# Recognition of a DUF4326 domain by a minibinder

The target was a DUF4326 domain-containing protein from an unclassified Synechococcus.

Target sequence: MVSRNPNRFRIGNYFQPNPPNSKRVTRPSRWGNPFRVGIEAADALQAVAMFREHLHHHPELVALARRELAGFDLGCTCPLDQPCHADVWLEVANQPSARVAEGQCAQSHCSN

Starting binder sequence: QSSEEQLREIIESIIGIINALRNLAEDLRQGGEKFGEDIIRRARMIRREMIRLRRMIIRYLSQ

A model of the two together, with the target as the first chain:
Amino acid sequence: MVSRNPNRFRIGNYFQPNPPNSKRVTRPSRWGNPFRVGIEAADALQAVAMFREHLHHHPELVALARRELAGFDLGCTCPLDQPCHADVWLEVANQPSARVAEGQCAQSHCSN
Amino acid sequence: QSSEEQLREIIESIIGIINALRNLAEDLRQGGEKFGEDIIRRARMIRREMIRLRRMIIRYLSQ
Repeated sequence: MVSRNPNRFRIGNYFQPNPPNSKRVTRPSRWGNPFRVGIEAADALQAVAMFREHLHHHPELVALARRELAGFDLGCTCPLDQPCHADVWLEVANQPSARVAEGQCAQSHCSN
Repeated sequence: QSSEEQLREIIESIIGIINALRNLAEDLRQGGEKFGEDIIRRARMIRREMIRLRRMIIRYLSQ
């Protein structure tokens, strides 16, 4: 079974232990977003958009994330109701396209 | 505040500092050179909590 659906969680501060089965995607780790709000980006949405474009030019980093982040909950300090680069990592590391093809067959045609 | 409560706060602070150091070391292992300002900020936060811990210990020992 592919790991249960991983989720983003909020790191309240840096003095807390990480939950089990989780990874941090904050700076200064390689998973951090280099586009800071107020410096490179005007707001959180732009910072995430710039991060998506950055990953498009770095397929080797995405391949590494598929090996190291897939199946783990991902932690960031961003409020959960705000856009965050951790959402991008959840999306790209956990490859839904193969599952979508199988799900389409199993769900839409078999249930009829 | 009781001596037991004070000692619990000291222990929690020590555990928190250990976690903060472990988390920073993990982040540094994965490419911290590009984010030097973030490293300094994290180190300053840890130093501040260590200063607070020292004050709590002195207070505990002086009662």

All structures and binding outcomes described here were computed, and none was measured.

## Round 1: Asn19→Met/Gln30→Met

Asn19→Met/Gln30→Met, both in the binder's first helix, brought a large predicted loss against the starting design, which remained the parent. Asn19 had rested against target Gln16 and Pro17. Gln30 had contacted target Ser29 and Arg30, with a hydrogen bond to Trp31 and a main-chain bond to Arg30. The variant could not be placed reliably on the target, but methionine lacks an amide's hydrogen-bonding groups and may have suited these loop contacts poorly.

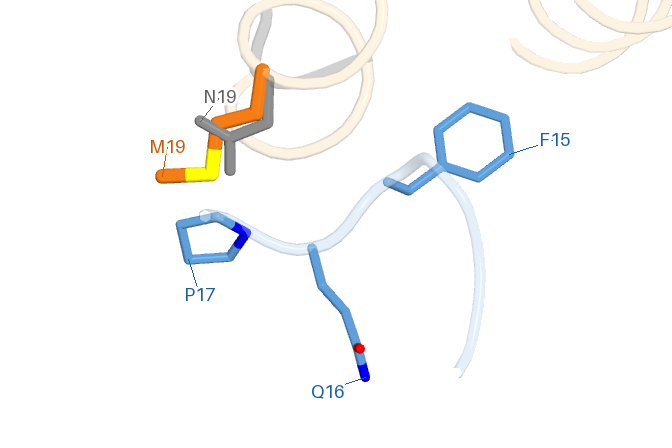
Asn19→Met overlaid on the parent's pose near target Phe15, Gln16 and Pro17, with the old side chain gray, the new one orange and target residues blue. These views use one predicted model apiece and draw its polar contacts as dashes; the text counts only contacts that most of the models share.

## Round 2: Gln30→Leu/Ile46→Glu

Gln30→Leu/Ile46→Glu was inferior by the score and was not kept. Leucine removed the amide beside target Ser29, Arg30 and Trp31, while glutamate put a charge in the binder's second helix, where Ile46 had grazed target Phe15. Either mismatch in polarity could have contributed, although the variant's binding geometry was uncertain.

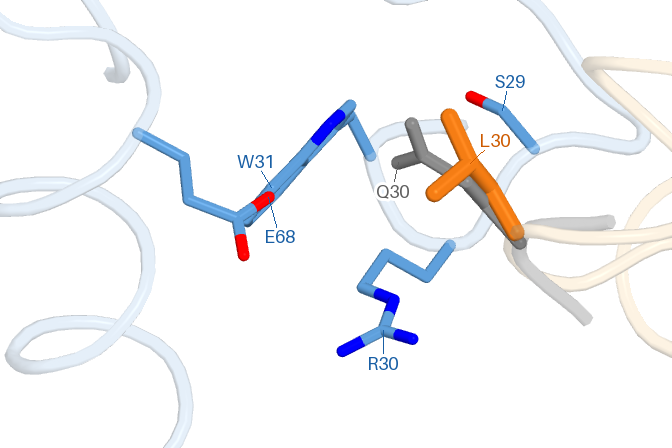
Gln30→Leu overlaid on the parent's pose, with target Ser29, Arg30, Trp31 and Glu68.

## Round 3: Arg29→Glu/Lys34→Glu/Met56→Leu

The predicted effect of Arg29→Glu/Lys34→Glu/Met56→Leu was negative, and the parent stood. Binder Arg29 and Met56, on opposite helices, had made no persistent target contact, and Lys34, in the connecting loop, had only brushed target Pro34. These contacts did not explain the loss, and no dependable complex emerged to show the effect of the two charge reversals.

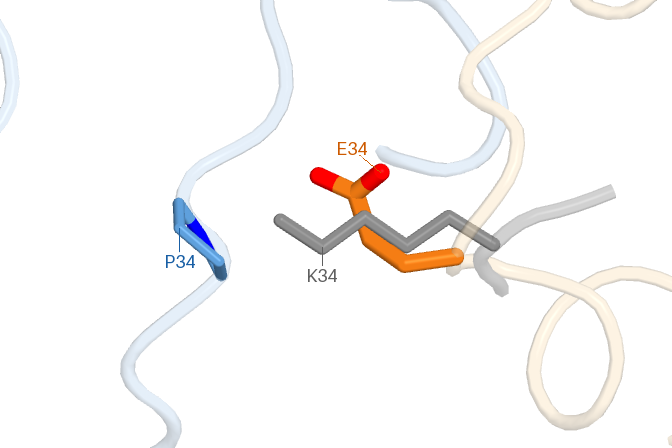
Lys34→Glu shown with target Pro34.

## Round 4: Asp27→Leu/Gln30→Tyr

Asp27→Leu/Gln30→Tyr was expected to reduce affinity greatly and was discarded. Asp27, in the binder's first helix, had formed a salt bridge with target Arg24 and lain against Pro28 and Ser29. Leucine cannot form that ion pair, and tyrosine may have been too bulky for the place of Gln30 beside target Arg30 and Trp31. With the variant's position unresolved, both explanations remained inferences.

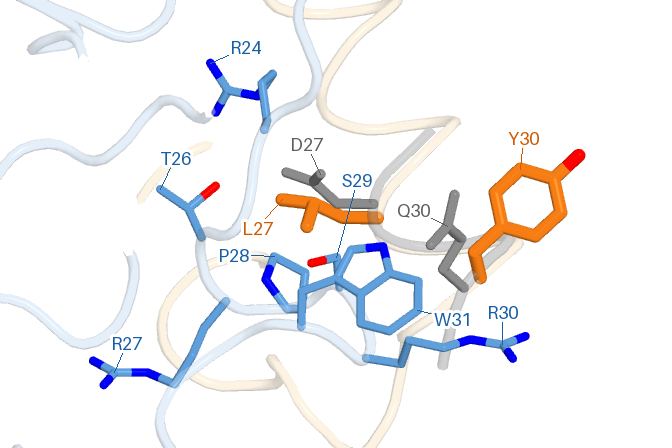
Asp27→Leu/Gln30→Tyr overlaid on the parent's pose, with target Arg24 and Thr26 through Trp31.

## Round 5: Asn23→Gln/Gly31→Ala

Asn23→Gln/Gly31→Ala was predicted to be very harmful, leaving the parent unchanged. From the first helix, Asn23 had hydrogen-bonded to target Asn18 and the backbone of Tyr14 and Gln16, while touching Arg24. Such bonds depend on reach, so glutamine's extra methylene may have misplaced the amide. Alanine might also have restricted the binder's loop, where Gly31 had skimmed target Pro28. The new contacts could not be assigned with confidence.

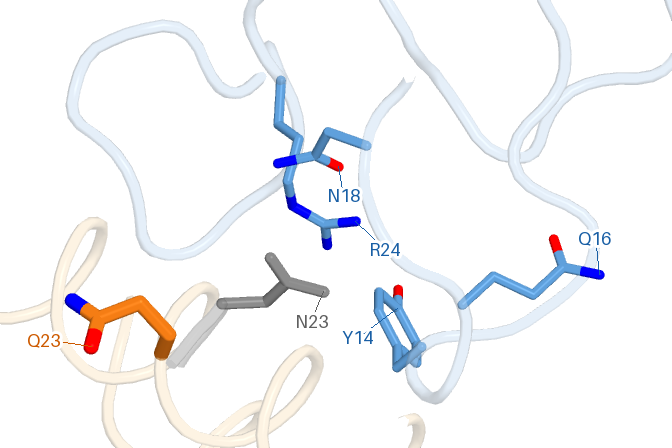
Asn23→Gln overlaid on the parent's pose, with target Tyr14, Gln16, Asn18 and Arg24.

## Round 6: Ala20→Gly/Asn23→His/Gln30→Asp

Ala20→Gly/Asn23→His/Gln30→Asp gave a large predicted gain and became the parent. In the first helix, Ala20 had leaned on target Phe15, whereas Gly20 bonded through its backbone to target Tyr14. His23 kept the hydrogen bonds to the target backbone, added packing against Tyr14, and bonded to Arg24 instead of Asn18. Asp30 retained a backbone bond to target Arg30, but lost the bond to Trp31 and lay near the like-charged Glu68.

Elsewhere, binder Asn19, Phe35 and Asp38 gained contacts with target Phe15, Gly32 and Pro28, respectively. The salt bridge from binder Asp27 disappeared, as did the close approaches of binder Arg41 and Arg42 to target arginines. A smaller residue at 20 and a hydrogen-bonding ring at 23 plausibly improved the fit around target Tyr14, but no mutation could be credited alone.

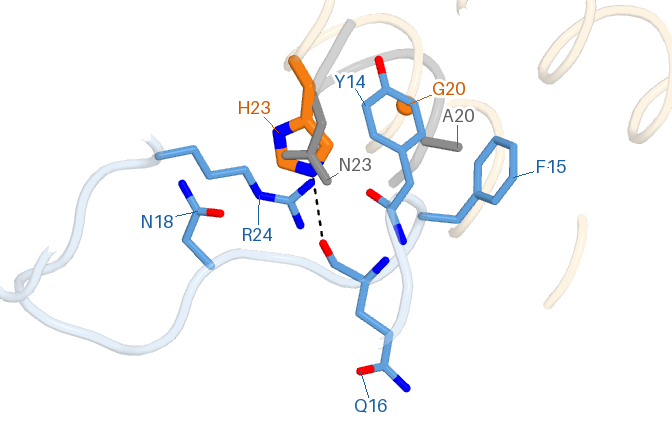
Ala20→Gly/Asn23→His with target Tyr14, Phe15, Gln16, Asn18 and Arg24.

## Round 7: Asp30→Ser/Lys34→His/Glu37→Gln

Asp30→Ser/Lys34→His/Glu37→Gln was far inferior to the new parent by the score and was dropped. Asp30 had adjoined target Arg30, Glu37 in the second helix had just reached target Arg36, and Lys34 had lacked a lasting contact. The variant had no reliable placement. Removing two carboxylates may have weakened the modelled attraction to this arginine-rich surface.

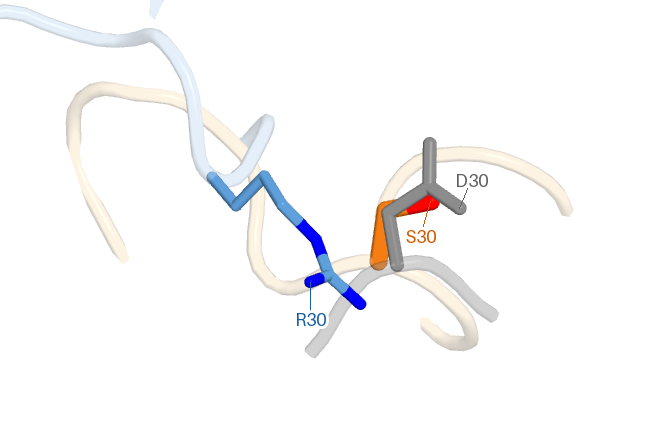
Asp30→Ser overlaid on the parent's pose, with target Arg30.

## Round 8: Asp30→His/Glu49→Ile

For Asp30→His/Glu49→Ile the predicted effect was strongly negative, and neither mutation was retained. His30 preserved the backbone bond and packing with target Arg30, without placing a negative charge near target Glu68. In the second helix, Ile49 met target Phe15 as Glu49 had. The contacts therefore did not account for the loss, although this variant also gave up two acidic side chains.

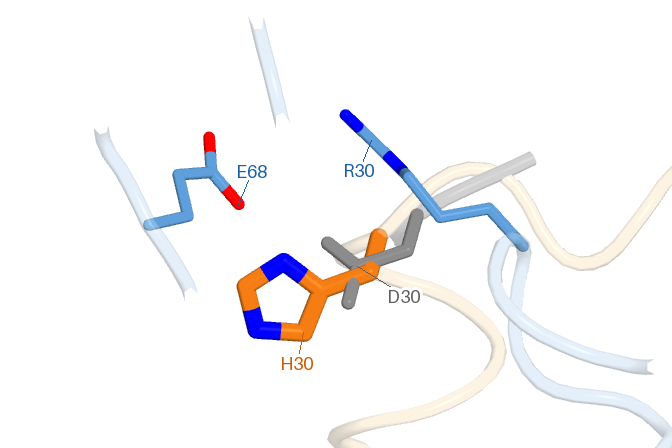
Asp30→His with target Arg30 and Glu68.

## Round 9: His23→Trp/Asp30→Tyr/Gly32→Lys

A large predicted loss followed His23→Trp/Asp30→Tyr/Gly32→Lys, so the parent was kept. His23 had bonded to target Tyr14, Gln16 and Arg24, an arrangement the larger indole might not reproduce. Tyrosine removed the acid beside target Arg30, and lysine added positive charge where the binder's loop had lightly touched target Pro28. The complex was too uncertain to distinguish these possible causes.

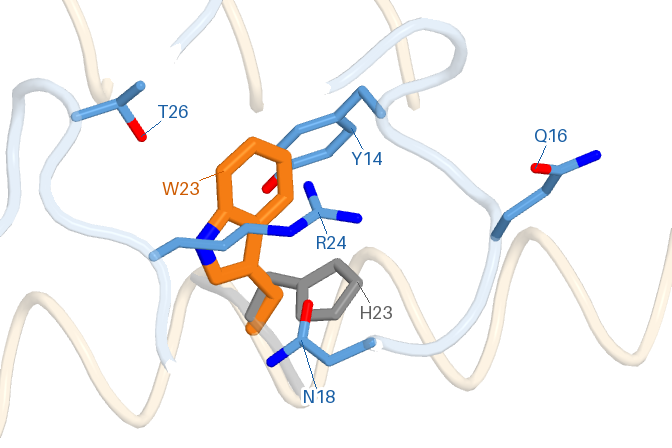
His23→Trp overlaid on the parent's pose, with target Tyr14, Gln16, Asn18, Arg24 and Thr26.

## Round 10: Lys34→Gln/Gly36→Tyr

Lys34→Gln/Gly36→Tyr was expected to enhance affinity, and both mutations were carried forward. Neither original residue had engaged the target consistently. Afterwards, Gln34 just grazed target Arg30 and Tyr36 still had no regular partner, while binder Arg41 again approached the like-charged target Arg27. Direct contacts offered little explanation. Removing a positive charge from the loop, or steadying the second helix by replacing a flexible glycine, may have helped.

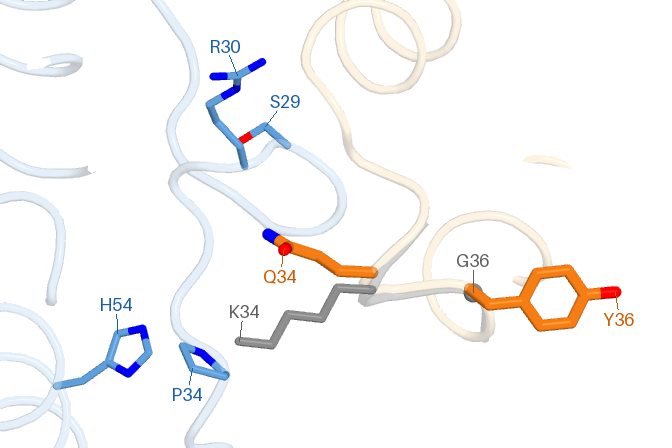
Lys34→Gln/Gly36→Tyr with target Ser29, Arg30, Pro34 and His54.

## Round 11: Asn19→Asp/Asp38→Ala

Asn19→Asp/Asp38→Ala was predicted to be severely harmful and was set aside. Asn19 had hydrogen-bonded to the backbone of target Phe15 and contacted Gln16 and Pro17; charged aspartate has a similar shape but no side-chain donor. Asp38, in the second helix, had lain against target Arg27 and Pro28 and formed a salt bridge with the arginine, which alanine cannot do. Either change could have mattered, and no trustworthy bound arrangement was found.

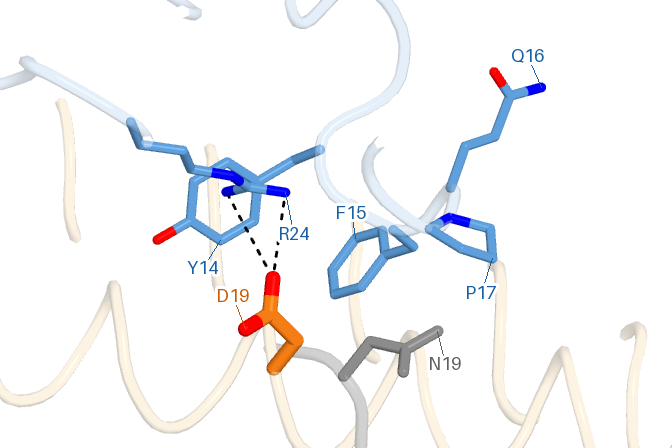
Asn19→Asp with target Tyr14 through Pro17 and Arg24.

## Round 12: Asn19→Arg/Asp38→Gln

Asn19→Arg/Asp38→Gln was much inferior by the score and did not replace the parent. Arginine brought length and positive charge to the site beside target Phe15, Gln16 and Pro17. Glutamine kept binder position 38 polar but could not form an ion pair with target Arg27. The variant's own contacts were uncertain. This round and the previous one were consistent with a need for the salt bridge, but both also removed Asn19.

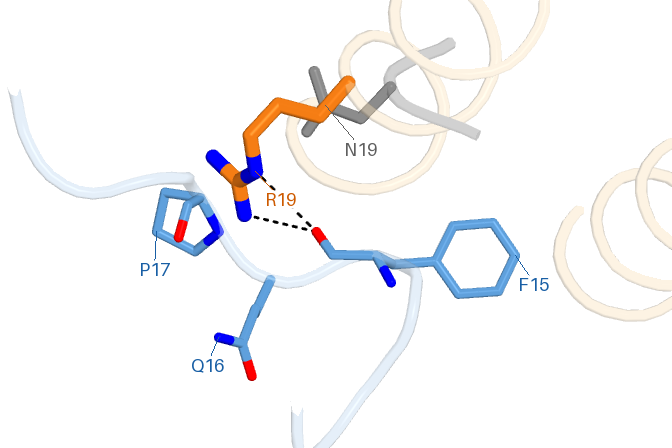
Asn19→Arg with target Phe15, Gln16 and Pro17.

## Round 13: Asp27→His/Phe35→Met

Asp27→His/Phe35→Met was expected to reduce affinity sharply and was not adopted. From the binder's loop, Phe35 had covered target Arg27, Pro28, Ser29, Gly32 and Pro34, while binder Asp27 had met target Pro28 and Ser29. Aromatic rings pack well against proline, and flexible methionine may have been a poor substitute for that flat face. The lost acid was another possible cause, and the variant could not be positioned with confidence.

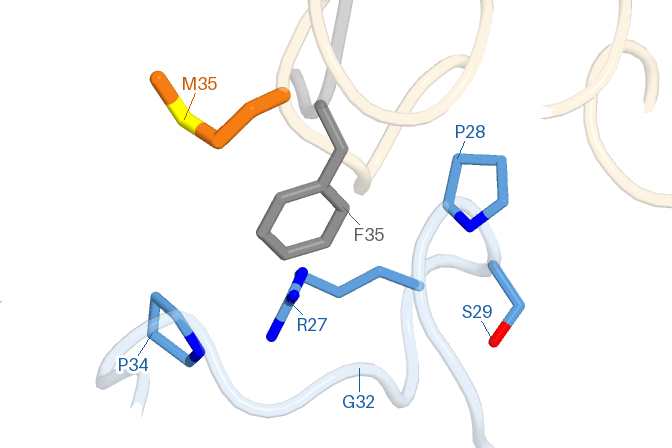
Phe35→Met overlaid on the parent's pose, with target Arg27, Pro28, Ser29, Gly32 and Pro34.

## Round 14: Leu24→Phe/Arg42→Thr

Leu24→Phe/Arg42→Thr was superior by the score and became the parent. In the first helix, Leu24 had made only glancing contact with target Tyr14 and Pro28; Phe24 hydrogen-bonded to Tyr14 through its own backbone. In the second helix, Thr42 rested against target Tyr14 as Arg42 had. Since the new bond did not involve the phenyl ring, phenylalanine may have acted by adjusting how the helix sat. Alternatively, threonine may have helped by preserving the contact with less bulk and no positive charge.

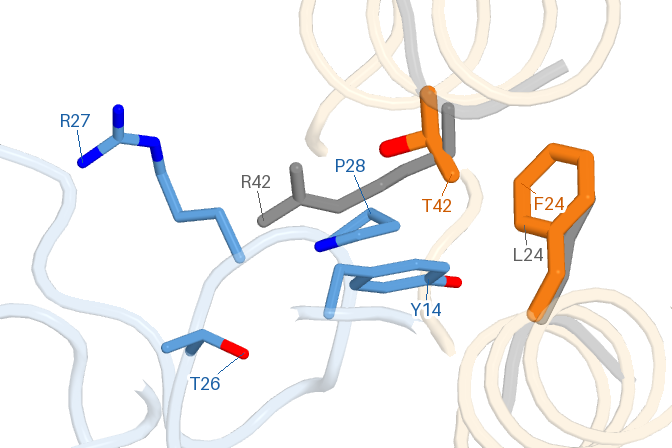
Leu24→Phe/Arg42→Thr with target Tyr14, Thr26, Arg27 and Pro28.

## Round 15: Gly16→Tyr/Gly32→Leu/Met45→Phe

Gly16→Tyr/Gly32→Leu/Met45→Phe had a strongly negative predicted effect, and the parent stayed. Gly16 in the first helix and Gly32 in the loop had brushed target Phe15 and Pro28, respectively, while Met45 in the second helix had fitted against target Tyr14 and Phe15. Every mutation added bulk close to the target, suggesting crowding, although no reliable complex was available to show it.

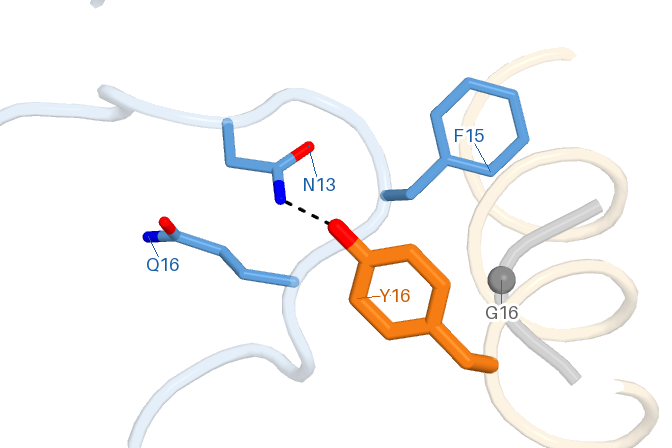
Gly16→Tyr with target Asn13, Phe15 and Gln16.

## Round 16: Gly16→Leu/His23→Trp/Phe24→Met

Gly16→Leu/His23→Trp/Phe24→Met produced a large predicted loss and was discarded. His23 had sat against target Tyr14 and Arg24, bonding to Arg24 and the Gln16 backbone. Tryptophan may again have been too large, and leucine may have crowded target Phe15. With the binding geometry in doubt, it was unclear whether Met24 preserved the backbone bond from Phe24 to target Tyr14.

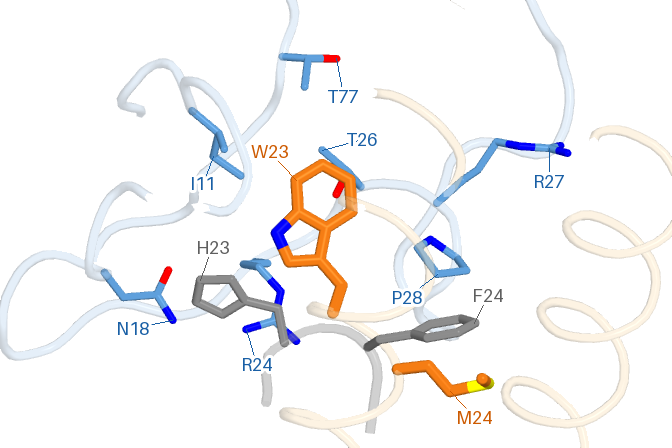
His23→Trp/Phe24→Met with target residues including Asn18, Arg24, Thr26, Arg27 and Pro28.

## The resulting design

The best design came from round 14 and was far superior to the start by the score. It carried Ala20→Gly/Asn23→His/Leu24→Phe/Gln30→Asp/Lys34→Gln/Gly36→Tyr/Arg42→Thr, and its interface was predicted with confidence.

Final binder sequence: QSSEEQLREIIESIIGIINGLRHFAEDLRDGGEQFYEDIIRTARMIRREMIRLRRMIIRYLSQ

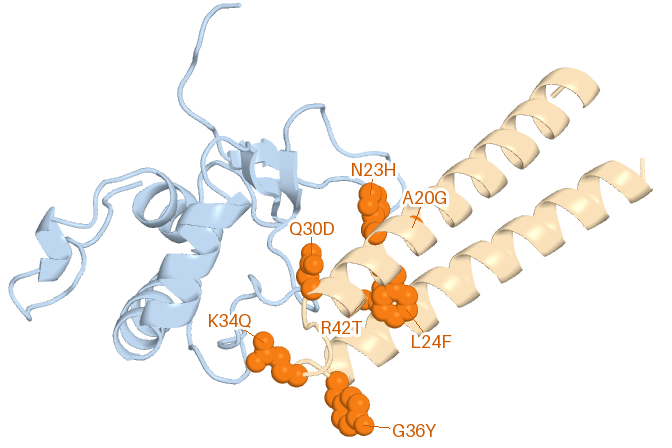
The final complex, with the target pale blue, the binder pale orange and side chains that differ from the start as orange spheres.

## What this target wants from a binder

Around target Tyr14 and Phe15, the predictions favored a close fit from both helices. Binder Gly20 and Phe24 supplied backbone hydrogen bonds to Tyr14, while Thr42, Met45, Ile46 and Glu49 provided packing against one or both aromatic residues. Position 23 was best served by a compact polar ring, histidine, able to bond to target Arg24 and the Gln16 backbone. A small neutral amide was retained at position 19, beside target Pro17.

Along the target loop from Arg27 to Arg36, they favored nonpolar packing flanked by acids. Aromatic Phe35 covered target Pro28 and Pro34, supported by Ile39 at Pro28. Binder Asp38 and Glu37 formed salt bridges with target Arg27 and Arg36, respectively, and binder Asp27 and Asp30 lay along target Pro28 to Arg30.

The predictions disfavored variants that removed interface acids, replaced Asn19 or Phe35, enlarged Gly16, Gly31 or Gly32 of the binder, or put glutamine or tryptophan at 23. Neutral replacements for Lys34 and Arg42 accompanied gains, but added negative charge was not sufficient, since variants with new acids at 19, 29, 34 or 46 were predicted losses. Because mutations always came in groups, each single-position preference remained an inference.